# Mutating a minibinder against a Coxiella outer membrane protein

The target was an outer membrane protein from Coxiella, possibly a single domain of it.

Target sequence: MNPLYRQKILISALAILTLSFTACARKPAPPPPPFSVLRVTTPLTHARQKALAATLQSRGVQMIQQGSRLQLILPVNRFFLPQTTTVKEKHIETLRLIALYLHNYKRTHIVHYPIKVYAFSGTVHSRRYRDYESNQYAQVIGSFLWNHGFSPAQLSVVGFGAKHPIASYRTPEGNAFNRRVMIQVN

The starting design, a helical minibinder of 70 residues, was the first baseline: VSEKFKIVLKWIIFYFLSKIKYVADQYDHLKEKGELNEKNLRHLIDQIIKSYKDFVKEVKELIKEEEAAQ

Predicted starting complex, target first:
């Protein structure tokens, strides 16, 4: 009996067996749809809402939650093109994901309207320029939200200039950190 | 009147006009959605009134600053 012939039969039988085993294996569950294909009002499971929070944080959104109070902080230097009120192209999707997150947040929490869209500038320029600049940042984010499922009446859109710092103005890092848009629920 | 007064007044006017433009953008959005109801229109009017009050306050403050500088 030819040993090479027996080996070829054995290898072929093993290949058939492995194919049969893989054909009998359980189908993996389909992956959930990516966030990019969801409408902003799409209901999310708790697990998907948590994954969305992690995605927002990886995209530069600071998120602070204390009970029903939610704060989202968007650094101006990160979200806007320098010296403009234009949102960076890559952050258009980030803002859409914020809207998706907020629409799902109100499904699990009592929301006391209006949602606050407050913006802040650094200490450069006059007070009147800082008030104007911060108001422009707030209006850009506010208009994005009422174009993405919120009513204008549900929003309070205010620029505060250099008021209410969250870091020292004495360092470049602190001054940059103070230049932000805050979205606050409750 | 000083050059400072003229420059600052232009910024005060520009800021007021930018807030009114923001109200107009909201009006257009609400009209497109068929949501120009009493509640939403009242909200727009309140923003106009607040914007005007803020404008008057800033002009009065600028006049005081100019008078104090003379």
């Amino acid at each position: 009996m030819n040993p090479l012939y027996r080996q070829k039969i054995l290898i072929s039988a093993l290949a058939i067996l492995t194919l049969s085993f893989t054909a009998c294996a359980r189908k993996p569950a389909p992956p959930p749809p990516p966030f990019s294909v969801l409408r902003v009002t799409t209901p999310l499971t708790h697990a998907r809402q948590k994954a969305l929070a992690a995605t927002l944080q990886s995209r530069g959104v600071q998120m602070i939650q204390q009970g029903s109070r939610l704060q989202l902080i968007l650094p101006v230097n990160r979200f806007f093109l320098p010296q403009t009120t234009t949102v960076k192209e890559k952050h258009i999707e980030t803002l859409r994901l914020i809207a998706l997150y907020l629409h799902n947040y109100k499904r699990t929490h009592i929301v006391h309207y209006p949602i606050k869209v407050y913006a802040f500038s650094g200490t450069v320029h006059s007070r009147r320029y800082r008030d104007y600049e911060s108001n422009q940042y707030a209006q850009v984010i506010g208009s994005f939200l009422w174009n993405h499922g919120f009513s204008p009446a549900q929003l309070s859109v205010v620029g505060f200039g250099a008021k209410h710092p969250i870091a020292s103005y004495r360092t470049p890092e602190g001054n940059a950190f103070n230049r932000r848009v805050m979205i606050q629920v409750n | 009147v000083s050059e400072k007064f003229k420059i600052v007044l232009k910024w005060i006017i520009f800021y007021f006009l930018s807030k009114i433009k923001y109200v107009a953008d909201q009006y257009d959005h609400l009209k497109e959605k068929g949501e120009l109801n009493e509640k939403n229109l009242r909200h727009l009017i309140d923003q106009i009134i607040k914007s005007y009050k803020d404008f008057v306050k800033e002009v009065k403050e600028l006049i005081k600053e100019e008078e104090a500088a003379q």

The target's site was mostly helical, running from Ser126 to Val157. Arg127 and Arg128 lay at one end, Tyr132, Asn135 and Gln139 along the middle, and Trp146, Pro152 and Ala153 at the other end. All structures were modelled, and every binding effect below is a prediction, not a measurement.

## Candidate 1: p.His29Asn/p.Ile48Leu

Binder His29 lay against target Trp146 and hydrogen-bonded to its backbone and to Asn147, while binder Ile48 made no lasting target contact. With both mutations, predicted recognition deteriorated sharply. No reliable pose emerged, and neither change could be blamed individually.

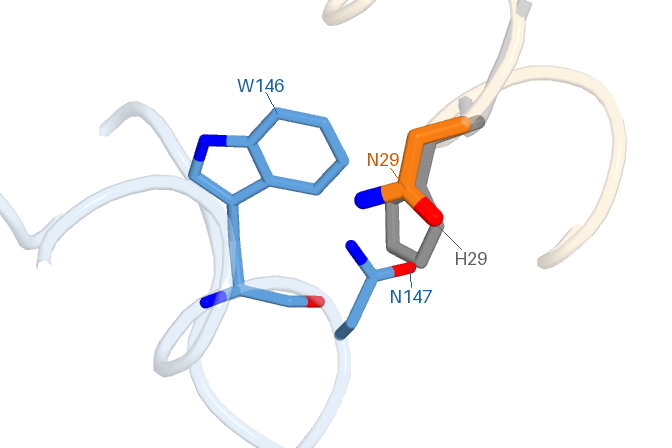
Position 29, p.His29Asn, by target Trp146 and Asn147, with the old side chain gray, the new one orange and target residues blue. Only one of the repeated predictions is pictured each time, with dashes for its possible hydrogen bonds; the text goes by what most predictions agree on, which may be fewer bonds.

## Candidate 2: p.Tyr15Leu/p.His29Tyr

Binder Tyr15 rested on target Asp131, Tyr132 and Asn135, and His29 met Trp146 and Asn147. When this pair was introduced, predicted binding improved greatly, and the candidate became the baseline.

Leu15 kept the same neighbours. Tyr29 retained the Trp146 contacts, gave up the Asn147 bond and reached Pro152. Elsewhere in the binder, Trp11 gained target Arg128, Ser18 gained hydrogen bonds to Asn135 and Gln139, and His43 stopped packing against Pro152. The first helix may have seated better, but the credit could not be divided.

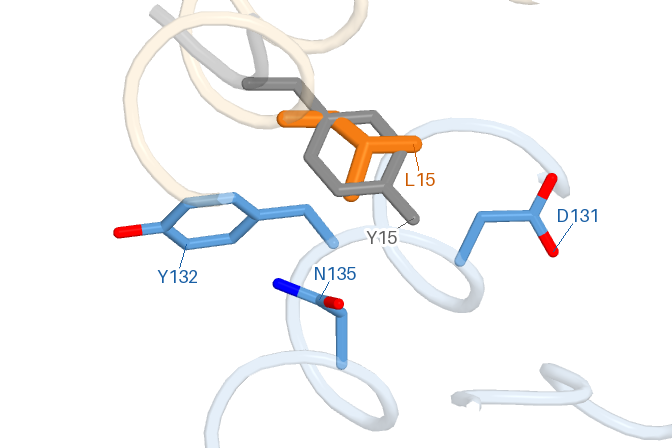
Position 15, p.Tyr15Leu, with target Asp131, Tyr132 and Asn135.

## Candidate 3: p.His43Phe

His43, on the binder's second helix, now packed only against target Ala153. Against the baseline, the computed result was better, and the mutation was carried forward. Phe43 covered both Pro152 and Ala153, a nonpolar patch that probably suited a hydrocarbon ring more than a polar imidazole.

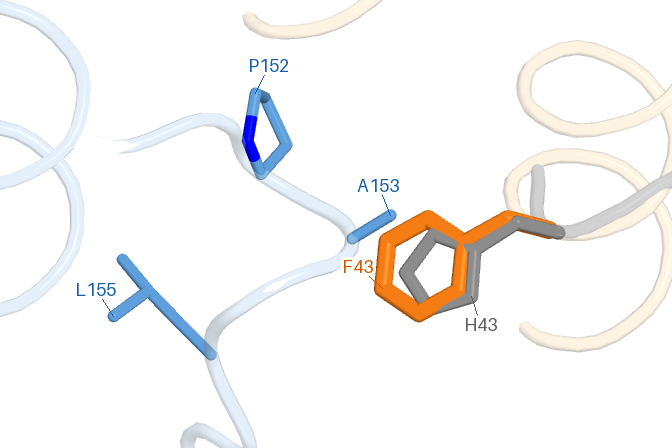
Position 43, p.His43Phe, with target Pro152, Ala153 and Leu155.

## Candidate 4: p.Phe14Leu/p.Phe43His

Binder Phe14 leaned on target Tyr132, and Phe43 on Pro152 and Ala153. This set underperformed the baseline in the prediction and was dropped. Leu14 still reached Tyr132, but His43 lost Pro152. Undoing the previous gain was a plausible explanation.

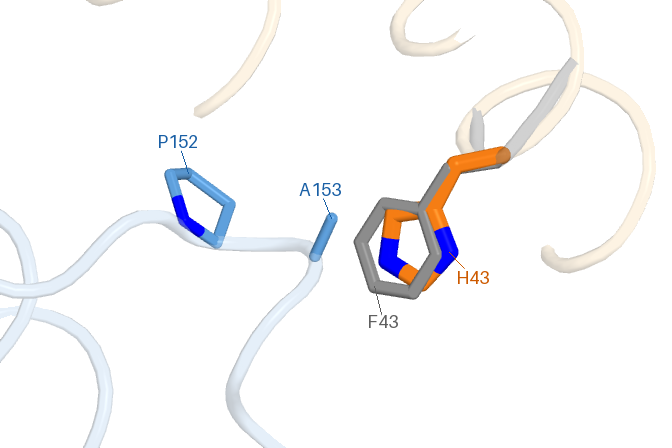
Position 43, p.Phe43His, with target Pro152 and Ala153.

## Candidate 5: p.Phe14Val/p.Gln26Leu

Binder Phe14 touched target Tyr132, while Gln26 lay against Trp146 and Pro152. Once both were replaced, the binder was expected to grip far more loosely than the baseline. Val14 and Leu26 kept the same partners, so the contacts did not explain the loss or show which mutation caused it.

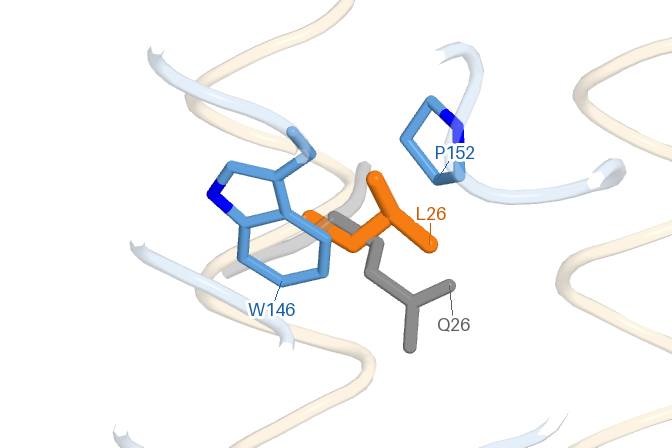
Position 26, p.Gln26Leu, with target Trp146 and Pro152.

## Candidate 6: p.Leu15His

Binder Leu15 sat against target Asp131, Tyr132 and Asn135. The modelled complex suggested that histidine loosened binding greatly. His15 met the same residues, but the binder's pose shifted. Burying its polar ring nitrogens there may have been costly.

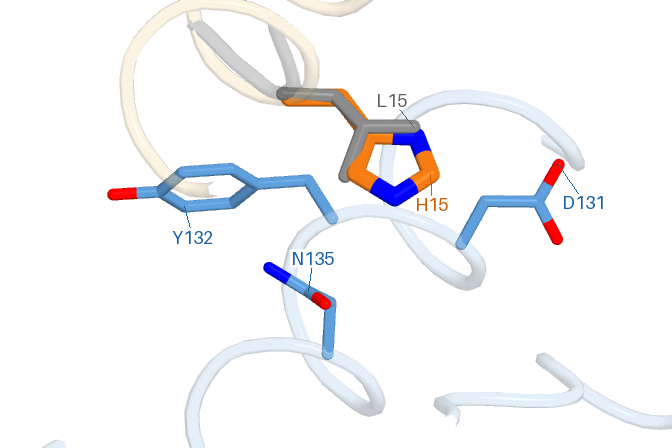
Position 15, p.Leu15His, with target Asp131, Tyr132 and Asn135.

## Candidate 7: p.Glu58Asp

Binder Glu58 formed salt bridges with target Arg127 and Arg128, close to the like charge of Asp131. With aspartate, predicted recognition deteriorated. Asp58 paired only with Arg128. One methylene shorter, it apparently could not serve both arginines.

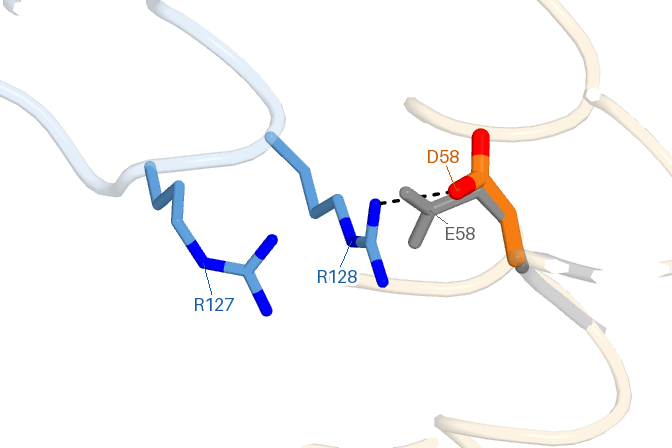
Position 58, p.Glu58Asp, with target Arg127 and Arg128.

## Candidate 8: p.Trp11Ile/p.Glu65Tyr

Binder Trp11 spread across target Arg128, Tyr129 and Tyr132, and Glu65 was salt-bridged to Arg128. When both mutations entered the baseline, predicted binding was severely weakened. The binder found no dependable placement. Losing the broad indole, the negative charge or both could have been responsible.

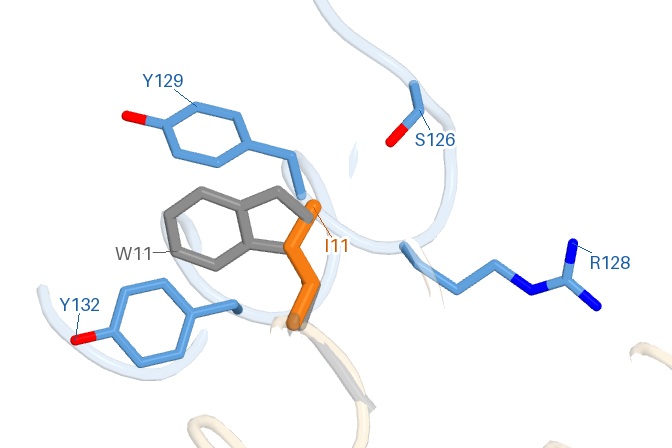
Position 11, p.Trp11Ile, with target Ser126, Arg128, Tyr129 and Tyr132.

## Candidate 9: p.Asp25Tyr

Binder Asp25 bordered target Trp146. Relative to the baseline, the computed result was worse. Tyr25 also touched Trp146 and added no partner, leaving the decline unexplained by the contacts.

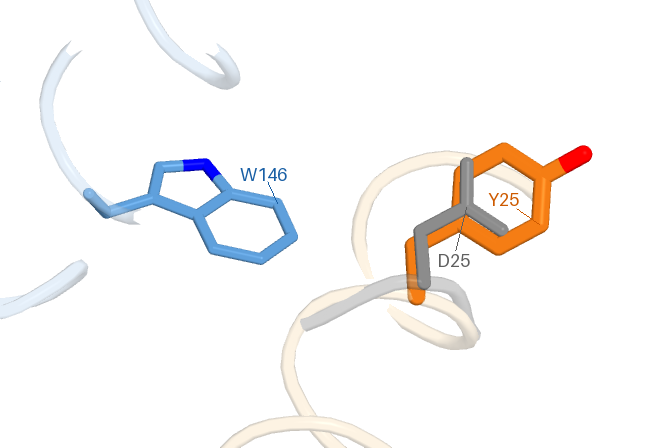
Position 25, p.Asp25Tyr, with target Trp146.

## Candidate 10: p.Gln26Trp

Binder Gln26 packed against target Trp146 and Pro152. The tryptophan variant fell far short of the baseline in the prediction. Its pose could not be assigned with confidence. The indole may have been too bulky, although size would not readily account for the earlier candidate carrying Leu26.

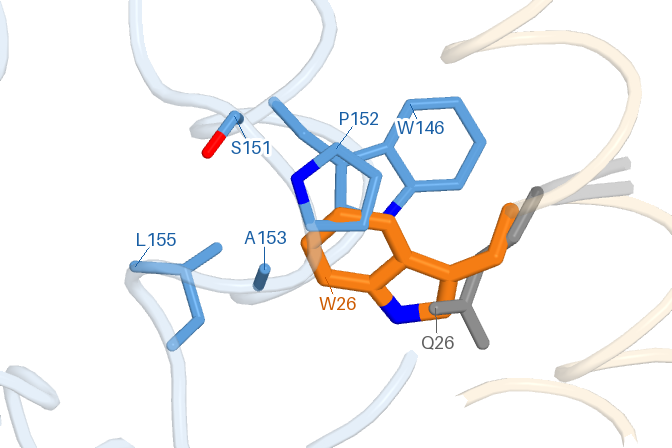
Position 26, p.Gln26Trp, with target Trp146, Ser151, Pro152, Ala153 and Leu155.

## Candidate 11: p.Ile12Glu

Binder Ile12 rested against target Arg128. Once it became glutamate, the expected grip was far looser than the baseline's. No convincing complex formed despite the complementary charge. This position probably needed nonpolar packing, perhaps against the arginine's aliphatic stem.

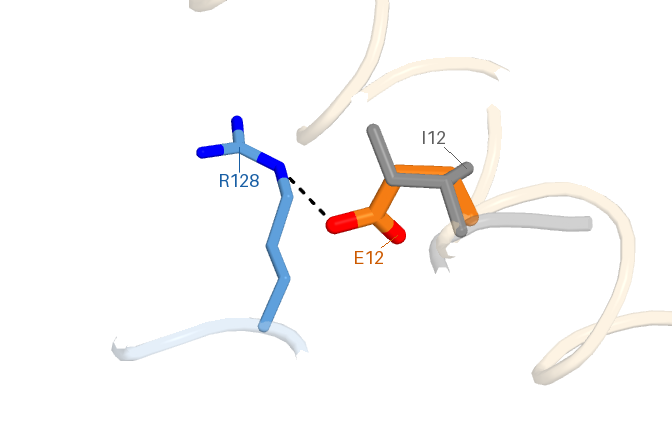
Position 12, p.Ile12Glu, with target Arg128.

## Candidate 12: p.Tyr22Asn

Binder Tyr22 contacted target Gln139, Ser143, Trp146 and Val157, and hydrogen-bonded to Trp146. Modelling suggested that asparagine loosened binding drastically. The binder's position became uncertain, probably because a small amide could not fill the space the ring had occupied.

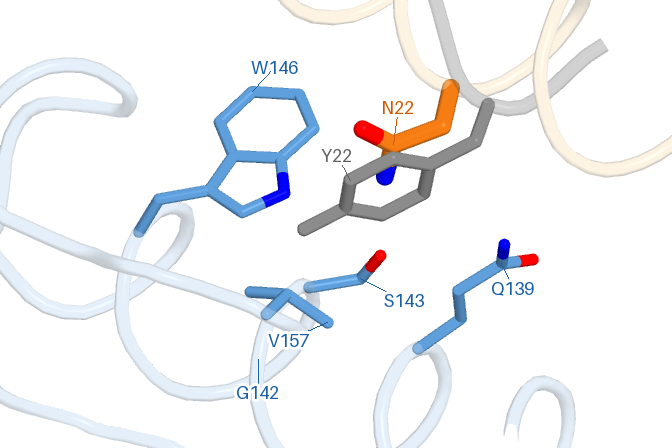
Position 22, p.Tyr22Asn, with target Gln139, Gly142, Ser143, Trp146 and Val157.

## Candidate 13: p.Phe43Met/p.Glu58Ala

Binder Phe43 covered target Pro152 and Ala153, while Glu58 bridged Arg127 and Arg128. With both mutations, predicted recognition deteriorated steeply.

Met43 kept both partners, but Ala58 only grazed Arg128. Binder Glu65 also lost its Arg128 salt bridge, and Tyr22 lost target Ser143. Disrupted charge pairing was a likely contributor, consistent with candidate 7, though the methionine's share remained unknown.

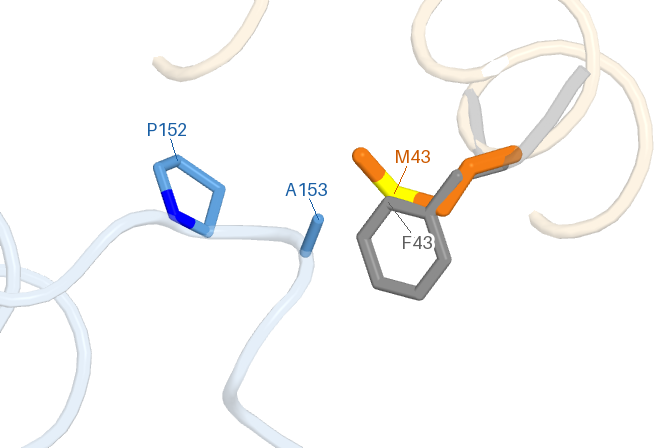
Position 43, p.Phe43Met, with target Pro152 and Ala153.

## Candidate 14: p.Val8Asp

Binder Val8 packed against target Arg128. When aspartate was introduced, predicted binding improved, and this candidate became the baseline.

Asp8 preserved the packing, added a salt bridge to Arg128 and hydrogen-bonded to target Ser126. Binder Leu62 also met Arg128, while Lys4 brought a like charge near it. The two new polar interactions probably explained why an acid suited position 8, only one helical turn from position 12.

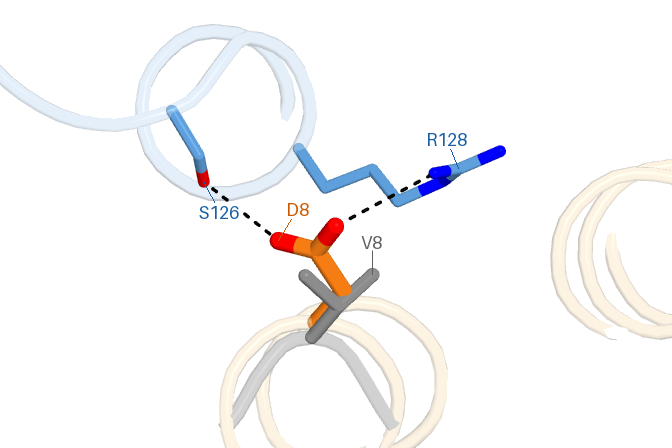
Position 8, p.Val8Asp, with target Ser126 and Arg128.

## Candidate 15: p.Tyr22Phe/p.Tyr29Asn

Binder Tyr22 lay among target Gln139, Ser143, Trp146 and Val157, and Tyr29 against Trp146 and Pro152. Both hydrogen-bonded to Trp146. The computed result was roughly equivalent to the baseline, which stayed in place.

Phe22 lost the hydrogen bond and Ser143 but kept its other packing. Asn29 preserved the tyrosine's contacts, and binder Lys33 gained hydrogen bonds to the backbone of target Trp146 and Phe150. The ring at 22 seemed more important than its hydroxyl, although the new bonds could have masked a loss.

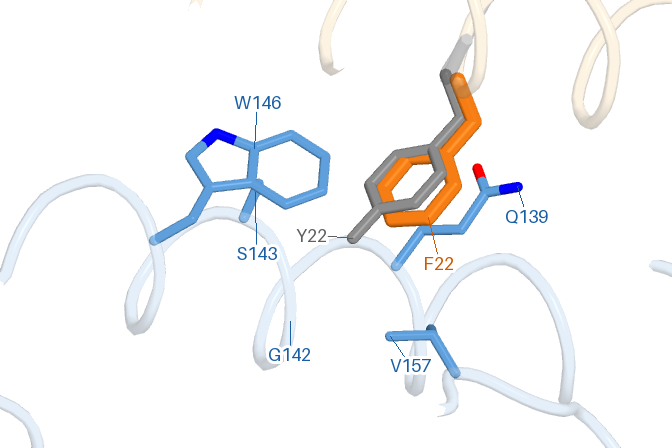
Position 22, p.Tyr22Phe, with target Gln139, Gly142, Ser143, Trp146 and Val157.

## Candidate 16: p.Phe14Leu

Binder Phe14 touched only target Tyr132. Tested alone, leucine approximately matched the baseline in the prediction and was not adopted. Leu14 maintained the contact, suggesting that aromaticity was dispensable here and that His43 had been the main liability in candidate 4.

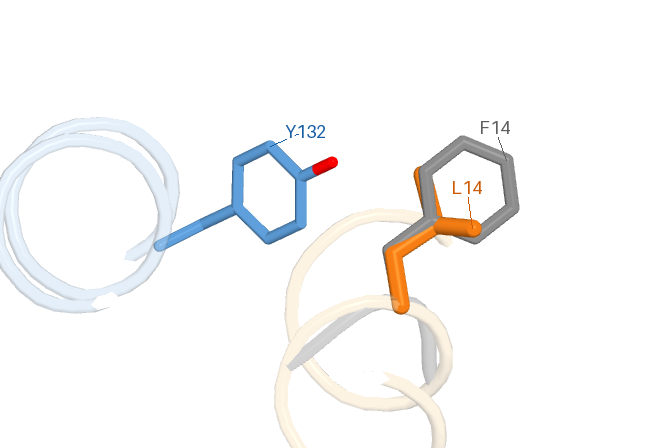
Position 14, p.Phe14Leu, with target Tyr132.

## Candidate 17: p.Leu30Thr

Binder Leu30 packed against target Pro152. Once it became threonine, the binder was expected to hold far more loosely than the baseline.

Thr30 made no persistent target contact. Binder Tyr29 picked up target Ser151, but Asp8 lost its bond to Ser126, Leu15 its contact with Asp131, and Ser18 its bond to Asn135. Shortening this hydrophobic side chain apparently disturbed the fit along the whole first helix.

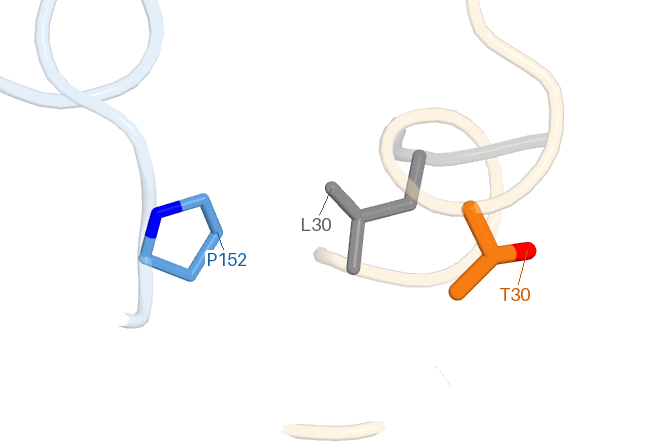
Position 30, p.Leu30Thr, with target Pro152.

## The resulting design

Candidate 14 was the best overall, carrying p.Val8Asp/p.Tyr15Leu/p.His29Tyr/p.His43Phe. Its predicted binding was far better than that of the starting design, and its interface was modelled with confidence.

Final sequence: VSEKFKIDLKWIIFLFLSKIKYVADQYDYLKEKGELNEKNLRFLIDQIIKSYKDFVKEVKELIKEEEAAQ

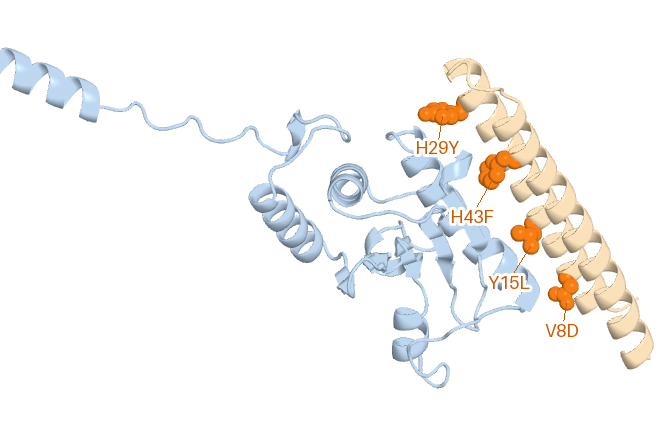
The whole final complex, with the target pale blue, the binder pale orange and side chains that differ from the start as orange spheres.

## What the predictions favored

Around target Arg127 and Arg128, the predictions favored well-placed acids on the binder: aspartate at 8 and the longer glutamate at 58. Nonpolar Ile12 was preferred to another acid. Trp11 and Glu65 also engaged this end, but were only replaced together.

Along the middle, binder Leu15 was preferred to histidine, and position 14 accepted phenylalanine or leucine against target Tyr132. Binder Ser18, never mutated, supplied hydrogen bonds to Asn135, Gln136 and Gln139.

Around target Trp146, Pro152 and Ala153, the models favored an aromatic ring at binder position 22, leucine at 30 and phenylalanine at 43. Position 29 kept its bond to the Trp146 backbone as tyrosine or, alongside Phe22, as asparagine. Extra aromatic bulk at 25 or 26 was disfavored, supporting retention of Asp25 and Gln26. The other changes to avoid were shortening Glu58 and putting smaller polar side chains at 22, 30 or 43.